Biochemist: What is the target, and where does the antibody sit?

Structural biologist: It is a ricin domain-containing protein from Actinoplanes. The site spans strands and loops, mixing aspartates with small and hydrophobic residues. All structures and effects on binding here are computed, not measured.

Biochemist: The target sequence is: MVPPAADRVGRILGVGGLCLDLNGAVAVDDNHIQVFTCNDTAAQRWTVAADGTLRVMGKCAVAADDGTVRITGCDGRPAAQWRAGGNGTLLQLATGDCLTDPGSGTRSGTGVRIEDCSGAERQRWQLP

The starting antibody Fv is: VH: QVQLQQSGAELVKPGASVKLSCKASGYGSPSHPAYWVKQRPGQGLEWIGEIDIRTGSTNFNEKFKSKATLTVDKSSSTAYMQLSSLTSEDSAVYYCTRILSDPYWGQGTLVTVSA VL: DIQMTQSPASLSVSVGETVTITCRASENVEDLLAWYQQKQGKSPQLLVYAASTLEDGVPSRFSGSGSGTQYSLKINSLQSEDFGSYYCQHRFGRPRTFGGGTKLEIK

In silico complex, binder last:
């Protein structure tokens, strides 16, 4: 018997030790997700939910049409479905692309994107 | 709802080129990269390649790299595929599609290469 | 490039039967596998993405399963509208190759 998956709560670390972060801690739809210097705020406290969503401050991370990652209400859309993949990847399940820090951990405040999965360290994340 | 409208059927001679279009319209457009699929009569689907509407960058199946050229016009939400040096092997239906708002495929464009 | 091997190439079955179609990837595709249905004369339609997640509006008699290199589409209690061709496609990297297809015909 397989036990039910449980939510995990904490920080999500990228390359260079930066944290996944809701820009400005502003929980308003269409605000973007970035990497930022780890600061223990609610903007960096993620729920990796059993339903496949990534949640921050009551909102869900979604892939946008322009390749950025934003927040919205948690409404079950495919663009809000994420899975931990091999080698520390976070896969966006509708597109098959990987959550990516395009600055490779060198710049706090860099907006994250979805990009073709390459195996690069800028696509590796440590989940809580 | 999003629609992908493809250009009409083409009857062309061997050695010519043809340029196919795929226009996105409706709610939520433009969207994620358009990609193209070939289907010869009675045969399966072949992935040709894609173009990222944001950047214009492309990825191709190696089989089609010298055959197809992909471009995009962001202002009209239209993707284009030019097929060059046509032969009878290029006679097929060509589909465009996109990923994030699946299940939306274009209706297909029939290309017939005949002397 | 990742090759997709789909079987069987065709099936002749009756309404009400259960069908399983399989797809093997030449490399691990990280569950990034989609299934499409194509009815004659129509564009393909997405049924399943991420190996097991049904697209909205797809009847629950369809289910996808598998991981790594081995994937299956199952159709329980086949209906007359389910006849047509089925294709798998991986979405792990590029090119995003298709399986060879399975033609599902009425017996």
């Amino acid at each position: 018997m397989v036990p039910p998956a449980a939510d995990r709560v904490g920080r999500i670390l990228g390359v260079g030790g930066l944290c996944l972060d809701l820009n400005g801690a502003v929980a308003v739809d269409d605000n973007h997700i970035q990497v930022f210097t780890c600061n223990d705020t609610a903007a960096q406290r993620w729920t990796v939910a059993a339903d496949g969503t990534l949640r921050v401050m009551g909102k869900c991370a979604v892939a946008a049409d322009d390749g950025t990652v934003r927040i919205t209400g948690c409404d079950g859309r495919p663009a809000a479905q994420w899975r931990a993949g091999g080698n520390g990847t976070l896969l966006q399940l509708a597109t098959g692309d990987c959550l990516t820090d395009p600055g490779s951990g060198t710049r706090s405040g860099t907006g994250v994107r979805i990009e073709d999965c390459s195996g690069a360290e800028r696509q590796r994340w440590q989940l809580p | 709802q999003v629609q992908l409208q493809q250009s009409g059927a083409e009857l062309v001679k061997p050695g010519a080129s043809v340029k196919l279009s795929c226009k996105a319209s409706g709610y939520g457009s433009p969207s994620h990269p358009a990609y193209w699929v070939k289907q010869r009569p009675g045969q399966g689907l072949e992935w040709i390649g894609e173009i990222d509407i944001r950047t214009g960058s492309t990825n191709f199946n190696e089989k089609f790299k010298s055959k197809a050229t992909l471009t995009v016009d962001k202002s009209s939400s239209t993707a284009y595929m030019q097929l060059s040096s046509l032969t009878s092997e290029d006679s097929a239906v060509y589909y465009c599609t996109r990923i994030l708002s699946d299940p939306y495929w274009g209706q297909g464009t029939l290309v017939t290469v005949s002397a | 490039d990742i090759q997709m091997t789909q079987s069987p190439a065709s099936l002749s079955v009756s309404v009400g039967e259960t069908v399983t179609i399989t797809c093997r990837a030449s490399e691990n595709v990280e569950d990034l596998l989609a299934w499409y249905q194509q009815k004659q004369g129509k564009s393909p339609q997405l049924l399943v993405y991420a190996a097991s997640t049904l697209e909205d509006g797809v009847p629950s008699r369809f289910s996808g399963s598998g991981s790594g290199t081995q994937y299956s589409l199952k159709i329980n209690s086949l209906q007359s509208e389910d006849f047509g061709s089925y294709y798998c496609q991986h979405r792990f990297g590029r090119p995003r190759t298709f399986g060879g297809g399975t033609k599902l015909e009425i017996k």

Numbering runs sequentially along each chain. Antibody residues are marked heavy or light, and all others are the target's.

Does heavy P103F/light R91I strengthen or weaken the complex? In the third loops, heavy Pro103 has no steady contact and light Arg91 hydrogen-bonds to the Ala94 backbone.

Structural biologist: It is predicted to strengthen it, and this becomes the best design so far. Heavy Phe103 rests on Ala94 and light Ile91 on Gly96. Nonpolar side chains probably suit these small residues, though either substitution could be responsible.

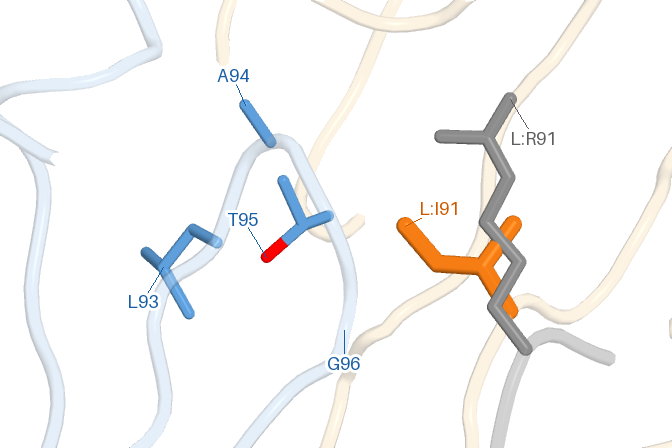
Light R91I near target Ala94 and Gly96, with the old side chain gray, the new one orange and target residues blue. In every panel, a dashed line is a polar contact in that particular model; the text counts only contacts that most of the models share.

Biochemist: Your verdict on adding heavy H32Y/T55N? Heavy His32, in CDR-H1, now lies against Asp65; heavy Thr55, in CDR-H2, has no steady partner.

Structural biologist: Neither help nor hindrance in the prediction, so it is not kept. Heavy Tyr32 meets the same Asp65 and heavy Asn55 finds no partner, so little seems gained.

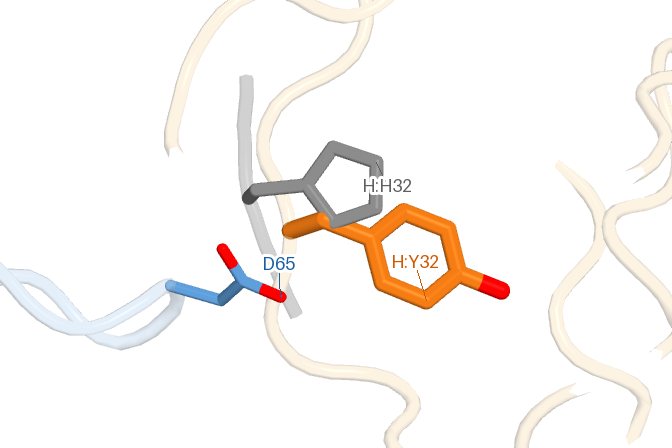
Heavy H32Y beside target Asp65.

Biochemist: Characterise heavy R54Y/light E30D. Heavy Arg54 sits near the like-charged Arg113. Light Glu30, in CDR-L1, touches Gly85 and Leu91 and hydrogen-bonds to the Gly86 backbone.

Structural biologist: Unfavourable: modelled binding suffers. Heavy Tyr54 meets Asp66, but light Asp30 only grazes Met1 and Leu91. Aspartate may be too short to reach Gly86.

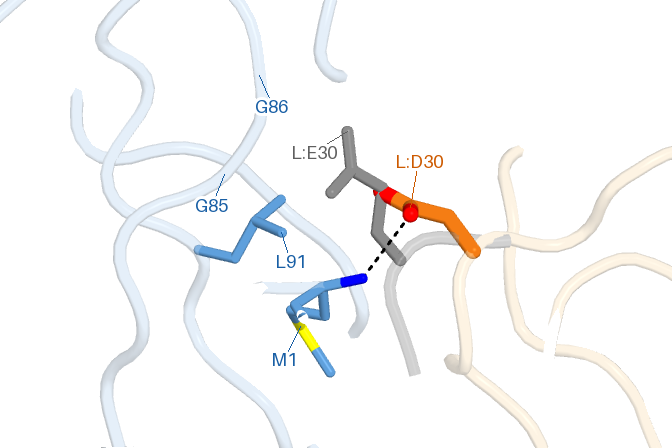
Light E30D with target Gly85, Gly86 and Leu91.

Biochemist: Which way does heavy I99L/light A50S move binding? Heavy Ile99, in CDR-H3, covers Ala94 and Thr95; light Ala50, in CDR-L2, touches Leu93.

Structural biologist: Sharply downward, by prediction. No reliable pose emerges, so I can only guess that altered branching or a hydroxyl beside Leu93 spoils a close fit.

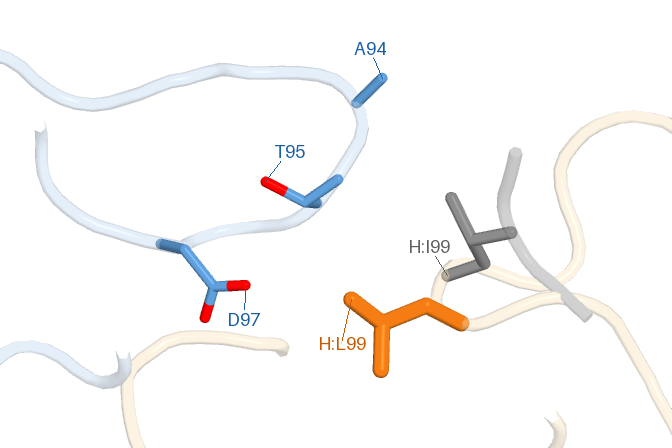
Heavy I99L by target Ala94 and Thr95.

Biochemist: Would light D31S/G93Y compromise the hold? Light Asp31 only brushes Arg83, and light Gly93, in CDR-L3, skims Gly96 and Asp116.

Structural biologist: Yes, the predicted hold loosens. Light Tyr93 reaches Cys117 and Ser118, while light Ser31 still brushes Arg83. Heavy Glu50 now sits near Asp116, and that repulsion, or the charge lost beside Arg83, may outweigh the added contact.

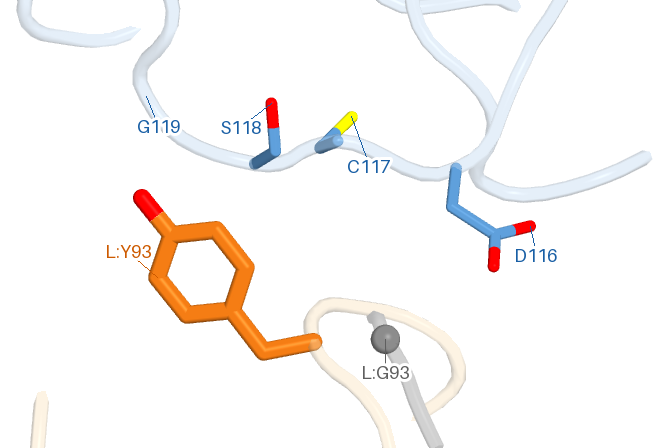
Light G93Y near target Asp116, Cys117 and Ser118.

Biochemist: Does heavy S31Y/light Y49I hurt or help? Heavy Ser31 grazes Asp65 and Asp66; light Tyr49, a framework residue, lies on Pro78.

Structural biologist: It is expected to hurt. Heavy Tyr31 meets Asp66, but light Ile49 leaves Pro78 and scarcely reaches Leu93. Aromatic rings pack well against proline, so that loss is a plausible cause.

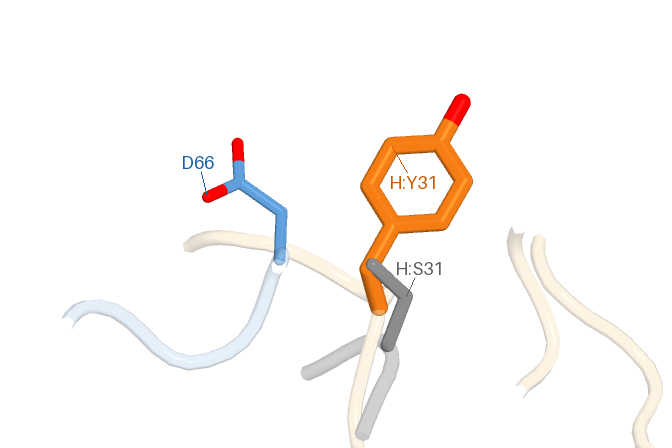
Heavy S31Y beside target Asp66.

Biochemist: Is the complex stronger or weaker with light I91M/F92P? Light Ile91 rests on Gly96, and light Phe92 just brushes Leu91.

Structural biologist: Weaker, as modelled. Both new residues make only glancing contact, and light Glu30 loses its grip on Gly85, Gly86 and Leu91. Proline may reshape the loop, or flexible methionine may fit less snugly.

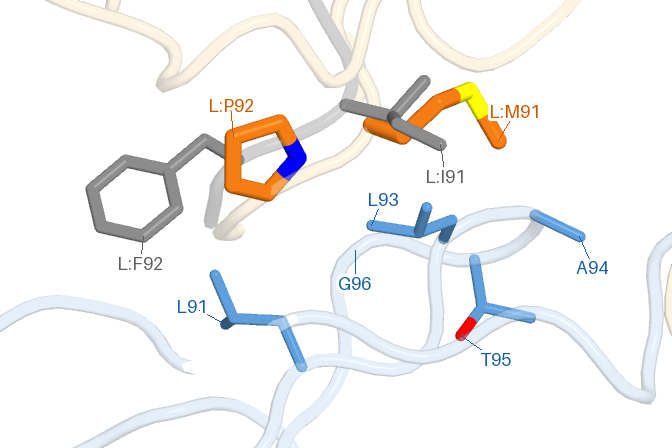
Light I91M/F92P facing target Leu91, Ala94, Thr95 and Gly96.

Biochemist: And your verdict on light I91S/R96T? Light Ile91 covers Gly96, while light Arg96 hydrogen-bonds to the Thr95 backbone and forms a salt bridge with Asp97.

Structural biologist: A severe predicted hindrance, with no trustworthy pose. Serine offers little packing and threonine cannot replace the salt bridge, so both may contribute.

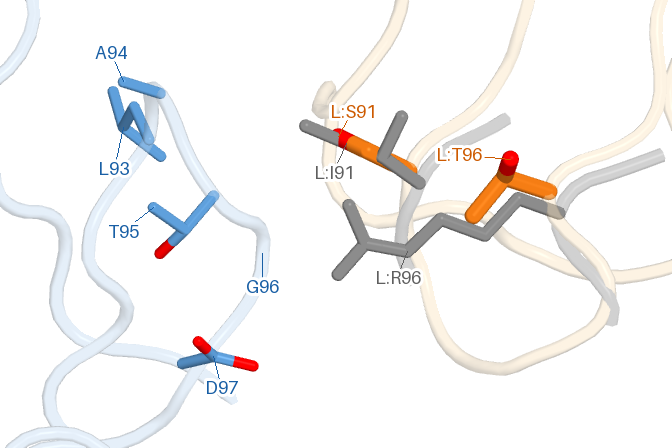
Light I91S/R96T near target Thr95, Gly96 and Asp97.

Biochemist: How would you characterise heavy S31T/L100Q? Heavy Ser31 skims Asp65 and Asp66, and heavy Leu100, in CDR-H3, leans on Asp65.

Structural biologist: Unfavourable for computed binding. Yet heavy Thr31 hydrogen-bonds to the backbone of both aspartates, and heavy Gln100 to Asp65. The contacts don't explain the decline; perhaps these bonds merely replace ones made to water.

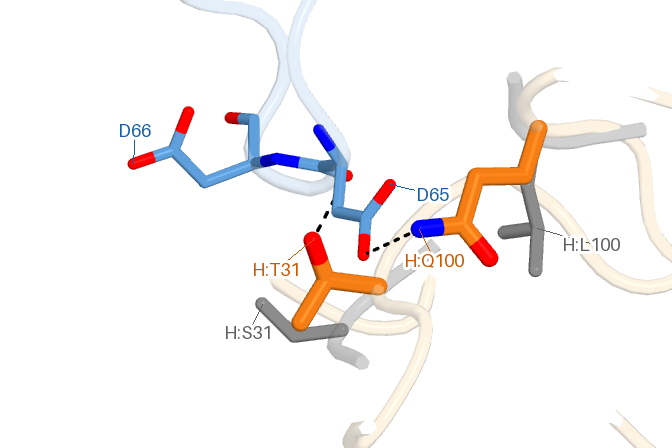
Heavy S31T/L100Q beside target Asp65 and Asp66.

Biochemist: In what direction does light L32V/Y49N take binding? Light Leu32 spans Leu91, Leu93 and Gly96, and light Tyr49 contacts Pro78.

Structural biologist: Downward in the prediction, with the pose left uncertain. Both side chains shrink, probably leaving this hydrophobic patch poorly covered.

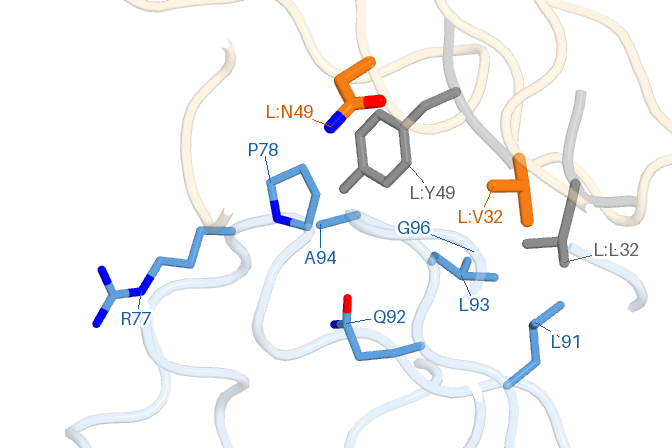
Light L32V/Y49N near target Pro78, Leu91, Leu93 and Gly96.

Biochemist: Is heavy H32Y/P33K likely to compromise the hold? Heavy His32 touches Asp65, and its neighbour heavy Pro33 has no steady contact.

Structural biologist: Unlikely: the predicted hold tightens greatly, making this the best design so far. Heavy Tyr32 forms a backbone-to-backbone hydrogen bond with Asp65, packs against Asp66, Gly67 and Ile114, and hydrogen-bonds to Asp97. Heavy Lys33 only grazes Asp116. The same tyrosine brought no gain in the mutant that retained proline, so replacing proline may free the loop to seat it. Positive charge may also suit this acidic area.

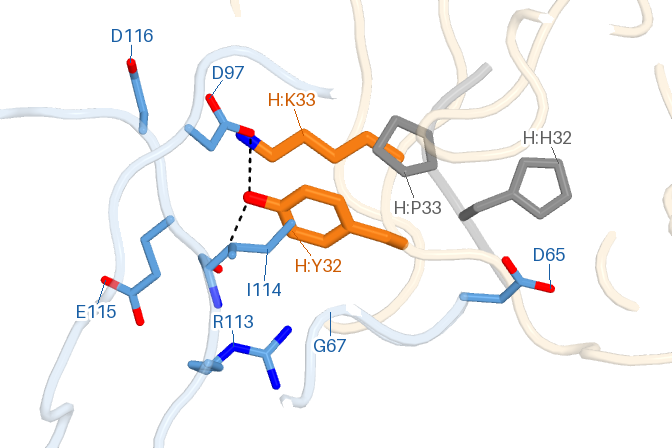
Heavy H32Y/P33K among target Asp65, Gly67, Asp97, Ile114 and Asp116.

Biochemist: On that background, say whether heavy R54Y/light T53K hurts or helps. Heavy Arg54 presses against Arg113; light Thr53, in CDR-L2, has no steady partner.

Structural biologist: It helps predicted binding and becomes the best design so far. Heavy Tyr54 lies on Asp65 and Asp66, and light Lys53 hydrogen-bonds to Gln81 and packs along Leu93. Relieved repulsion and lysine's reach could both matter. Heavy R54Y also appeared in a weaker mutant, so its own share is unclear.

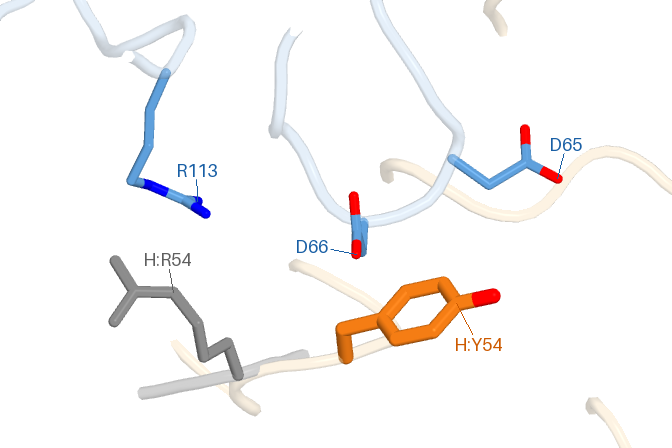
Heavy R54Y with target Asp65, Asp66 and Arg113.

Biochemist: Does heavy D102G/light E30D strengthen or weaken that complex? Heavy Asp102, in CDR-H3, has no steady contact. Light Glu30 touches Leu91 and hydrogen-bonds to the Gly86 backbone and, through its own backbone, to Arg83.

Structural biologist: It weakens the modelled complex. Light Asp30 gains a salt bridge to Arg83 but loses Gly86 and Leu91, and heavy Gly102 finds no partner. Both mutants with light Asp30 decline, suggesting glutamate's length matters, though neither isolates it.

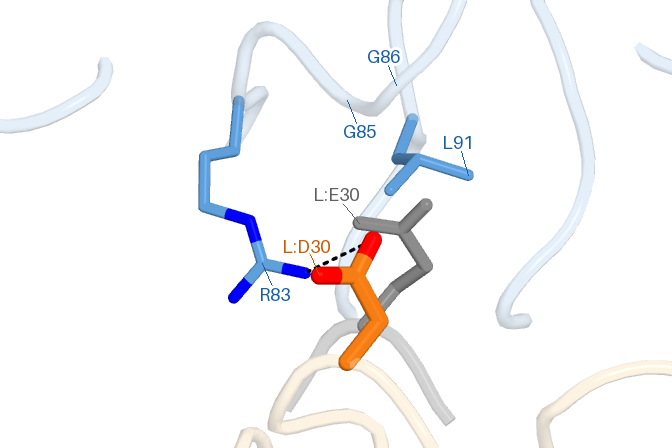
Light E30D near target Arg83, Gly86 and Leu91.

Biochemist: Is heavy P30T/A34T a help, a hindrance or neither? In CDR-H1, heavy Pro30 grazes Asp65 and heavy Ala34 has no steady contact.

Structural biologist: A predicted hindrance. Neither threonine adds contact, while heavy Tyr32 trades its packing on Thr95 for a hydrogen bond to the Ile114 backbone. The effect is probably indirect, through loop shape.

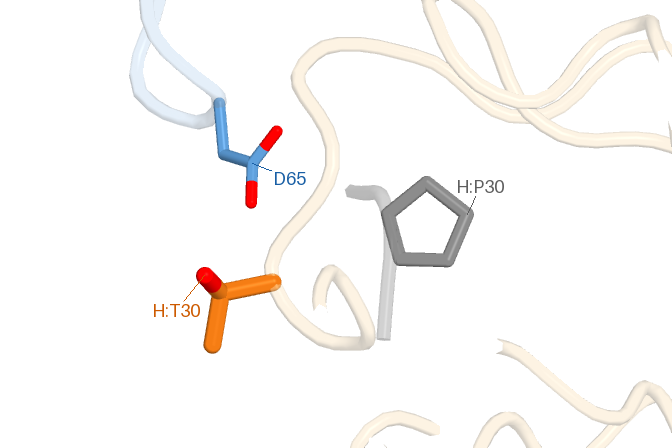
Heavy P30T near target Asp65, with the old binder laid onto the new pose.

Biochemist: Characterise heavy K33L/L100E. Heavy Lys33 brushes Asp97, and heavy Leu100 now nestles against Ala63, Ala64, Asp65 and Ala79.

Structural biologist: Very unfavourable: computed binding falls steeply, and no dependable pose remains. Removing a positive charge and adding a negative one near aspartates probably causes repulsion, and glutamate suits alanines poorly.

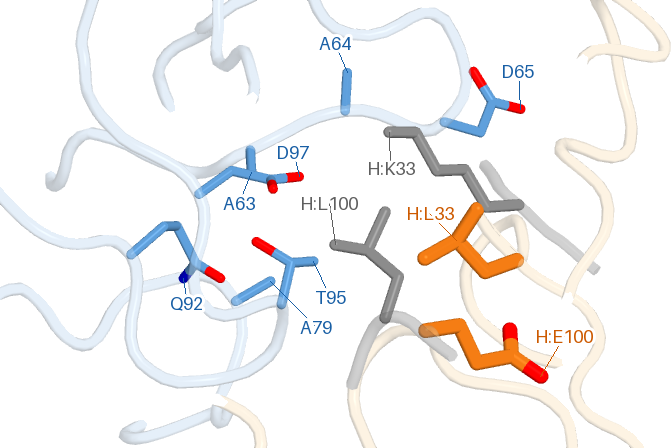
Heavy K33L/L100E near target Ala63, Asp65, Ala79 and Asp97.

Biochemist: Where does heavy Y32V/L100Q move binding? Heavy Tyr32 reaches Asp65, Gly67, Thr95, Asp97 and Ile114, and heavy Leu100 sits among those alanines.

Structural biologist: Far downward, in the prediction. Heavy Val32 keeps only Asp65, and heavy Gln100 merely skims its surroundings. Valine presumably cannot span the site, and every mutant with a polar residue at heavy position 100 has fared worse.

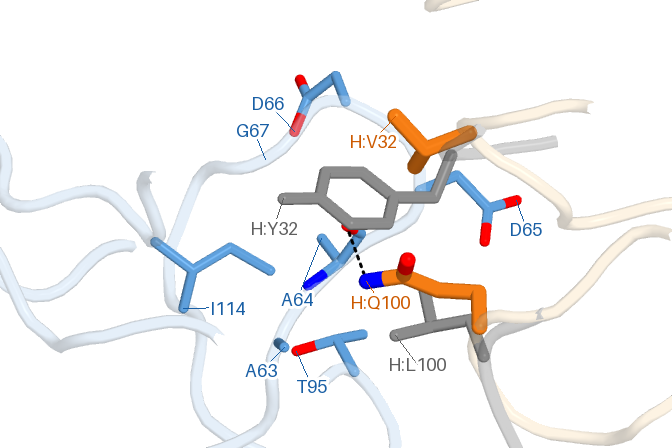
Heavy Y32V/L100Q among target Ala63, Asp65, Gly67, Thr95 and Ile114.

Biochemist: Which design is best overall?

Structural biologist: The one carrying heavy H32Y/P33K/R54Y/P103F and light T53K/R91I. It has a confidently modelled interface and is predicted to bind far better than the start.

Its sequence is: VH: QVQLQQSGAELVKPGASVKLSCKASGYGSPSYKAYWVKQRPGQGLEWIGEIDIYTGSTNFNEKFKSKATLTVDKSSSTAYMQLSSLTSEDSAVYYCTRILSDFYWGQGTLVTVSA VL: DIQMTQSPASLSVSVGETVTITCRASENVEDLLAWYQQKQGKSPQLLVYAASKLEDGVPSRFSGSGSGTQYSLKINSLQSEDFGSYYCQHIFGRPRTFGGGTKLEIK

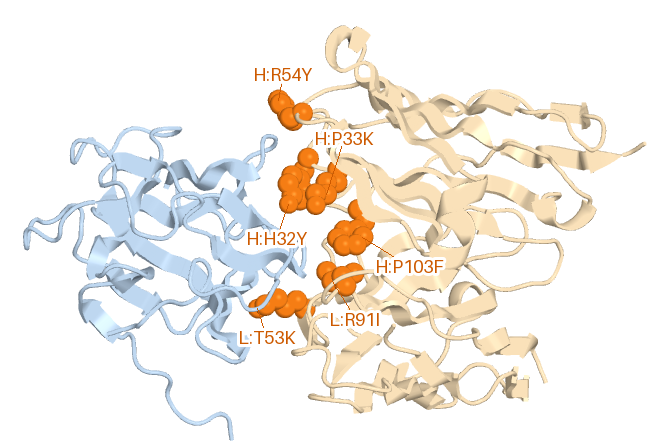
The final complex, target pale blue and binder pale orange, with side chains that differ from the start as orange spheres.

Biochemist: So what does this target want?

Structural biologist: Substitutions came in pairs, so individual roles are inferred. The predictions favour heavy Tyr32 bridging Asp65 and Asp97, with lysine rather than proline following it, and heavy Tyr54 over Asp65 and Asp66. They favour nonpolar packing from heavy Leu100 on the alanines, heavy Ile99 and light Ile91 around Thr95, and light Leu32, Tyr49 and Ala50 around Leu93. Charges pair up too: light Arg94 and Arg96 with Asp97, and light Asp31 with Arg83. Long polar side chains let light Glu30 reach Gly86 and light Lys53 reach Gln81.

They disfavour shortening these side chains, putting polar groups into the nonpolar contacts, and bringing negative charge near the target's aspartates.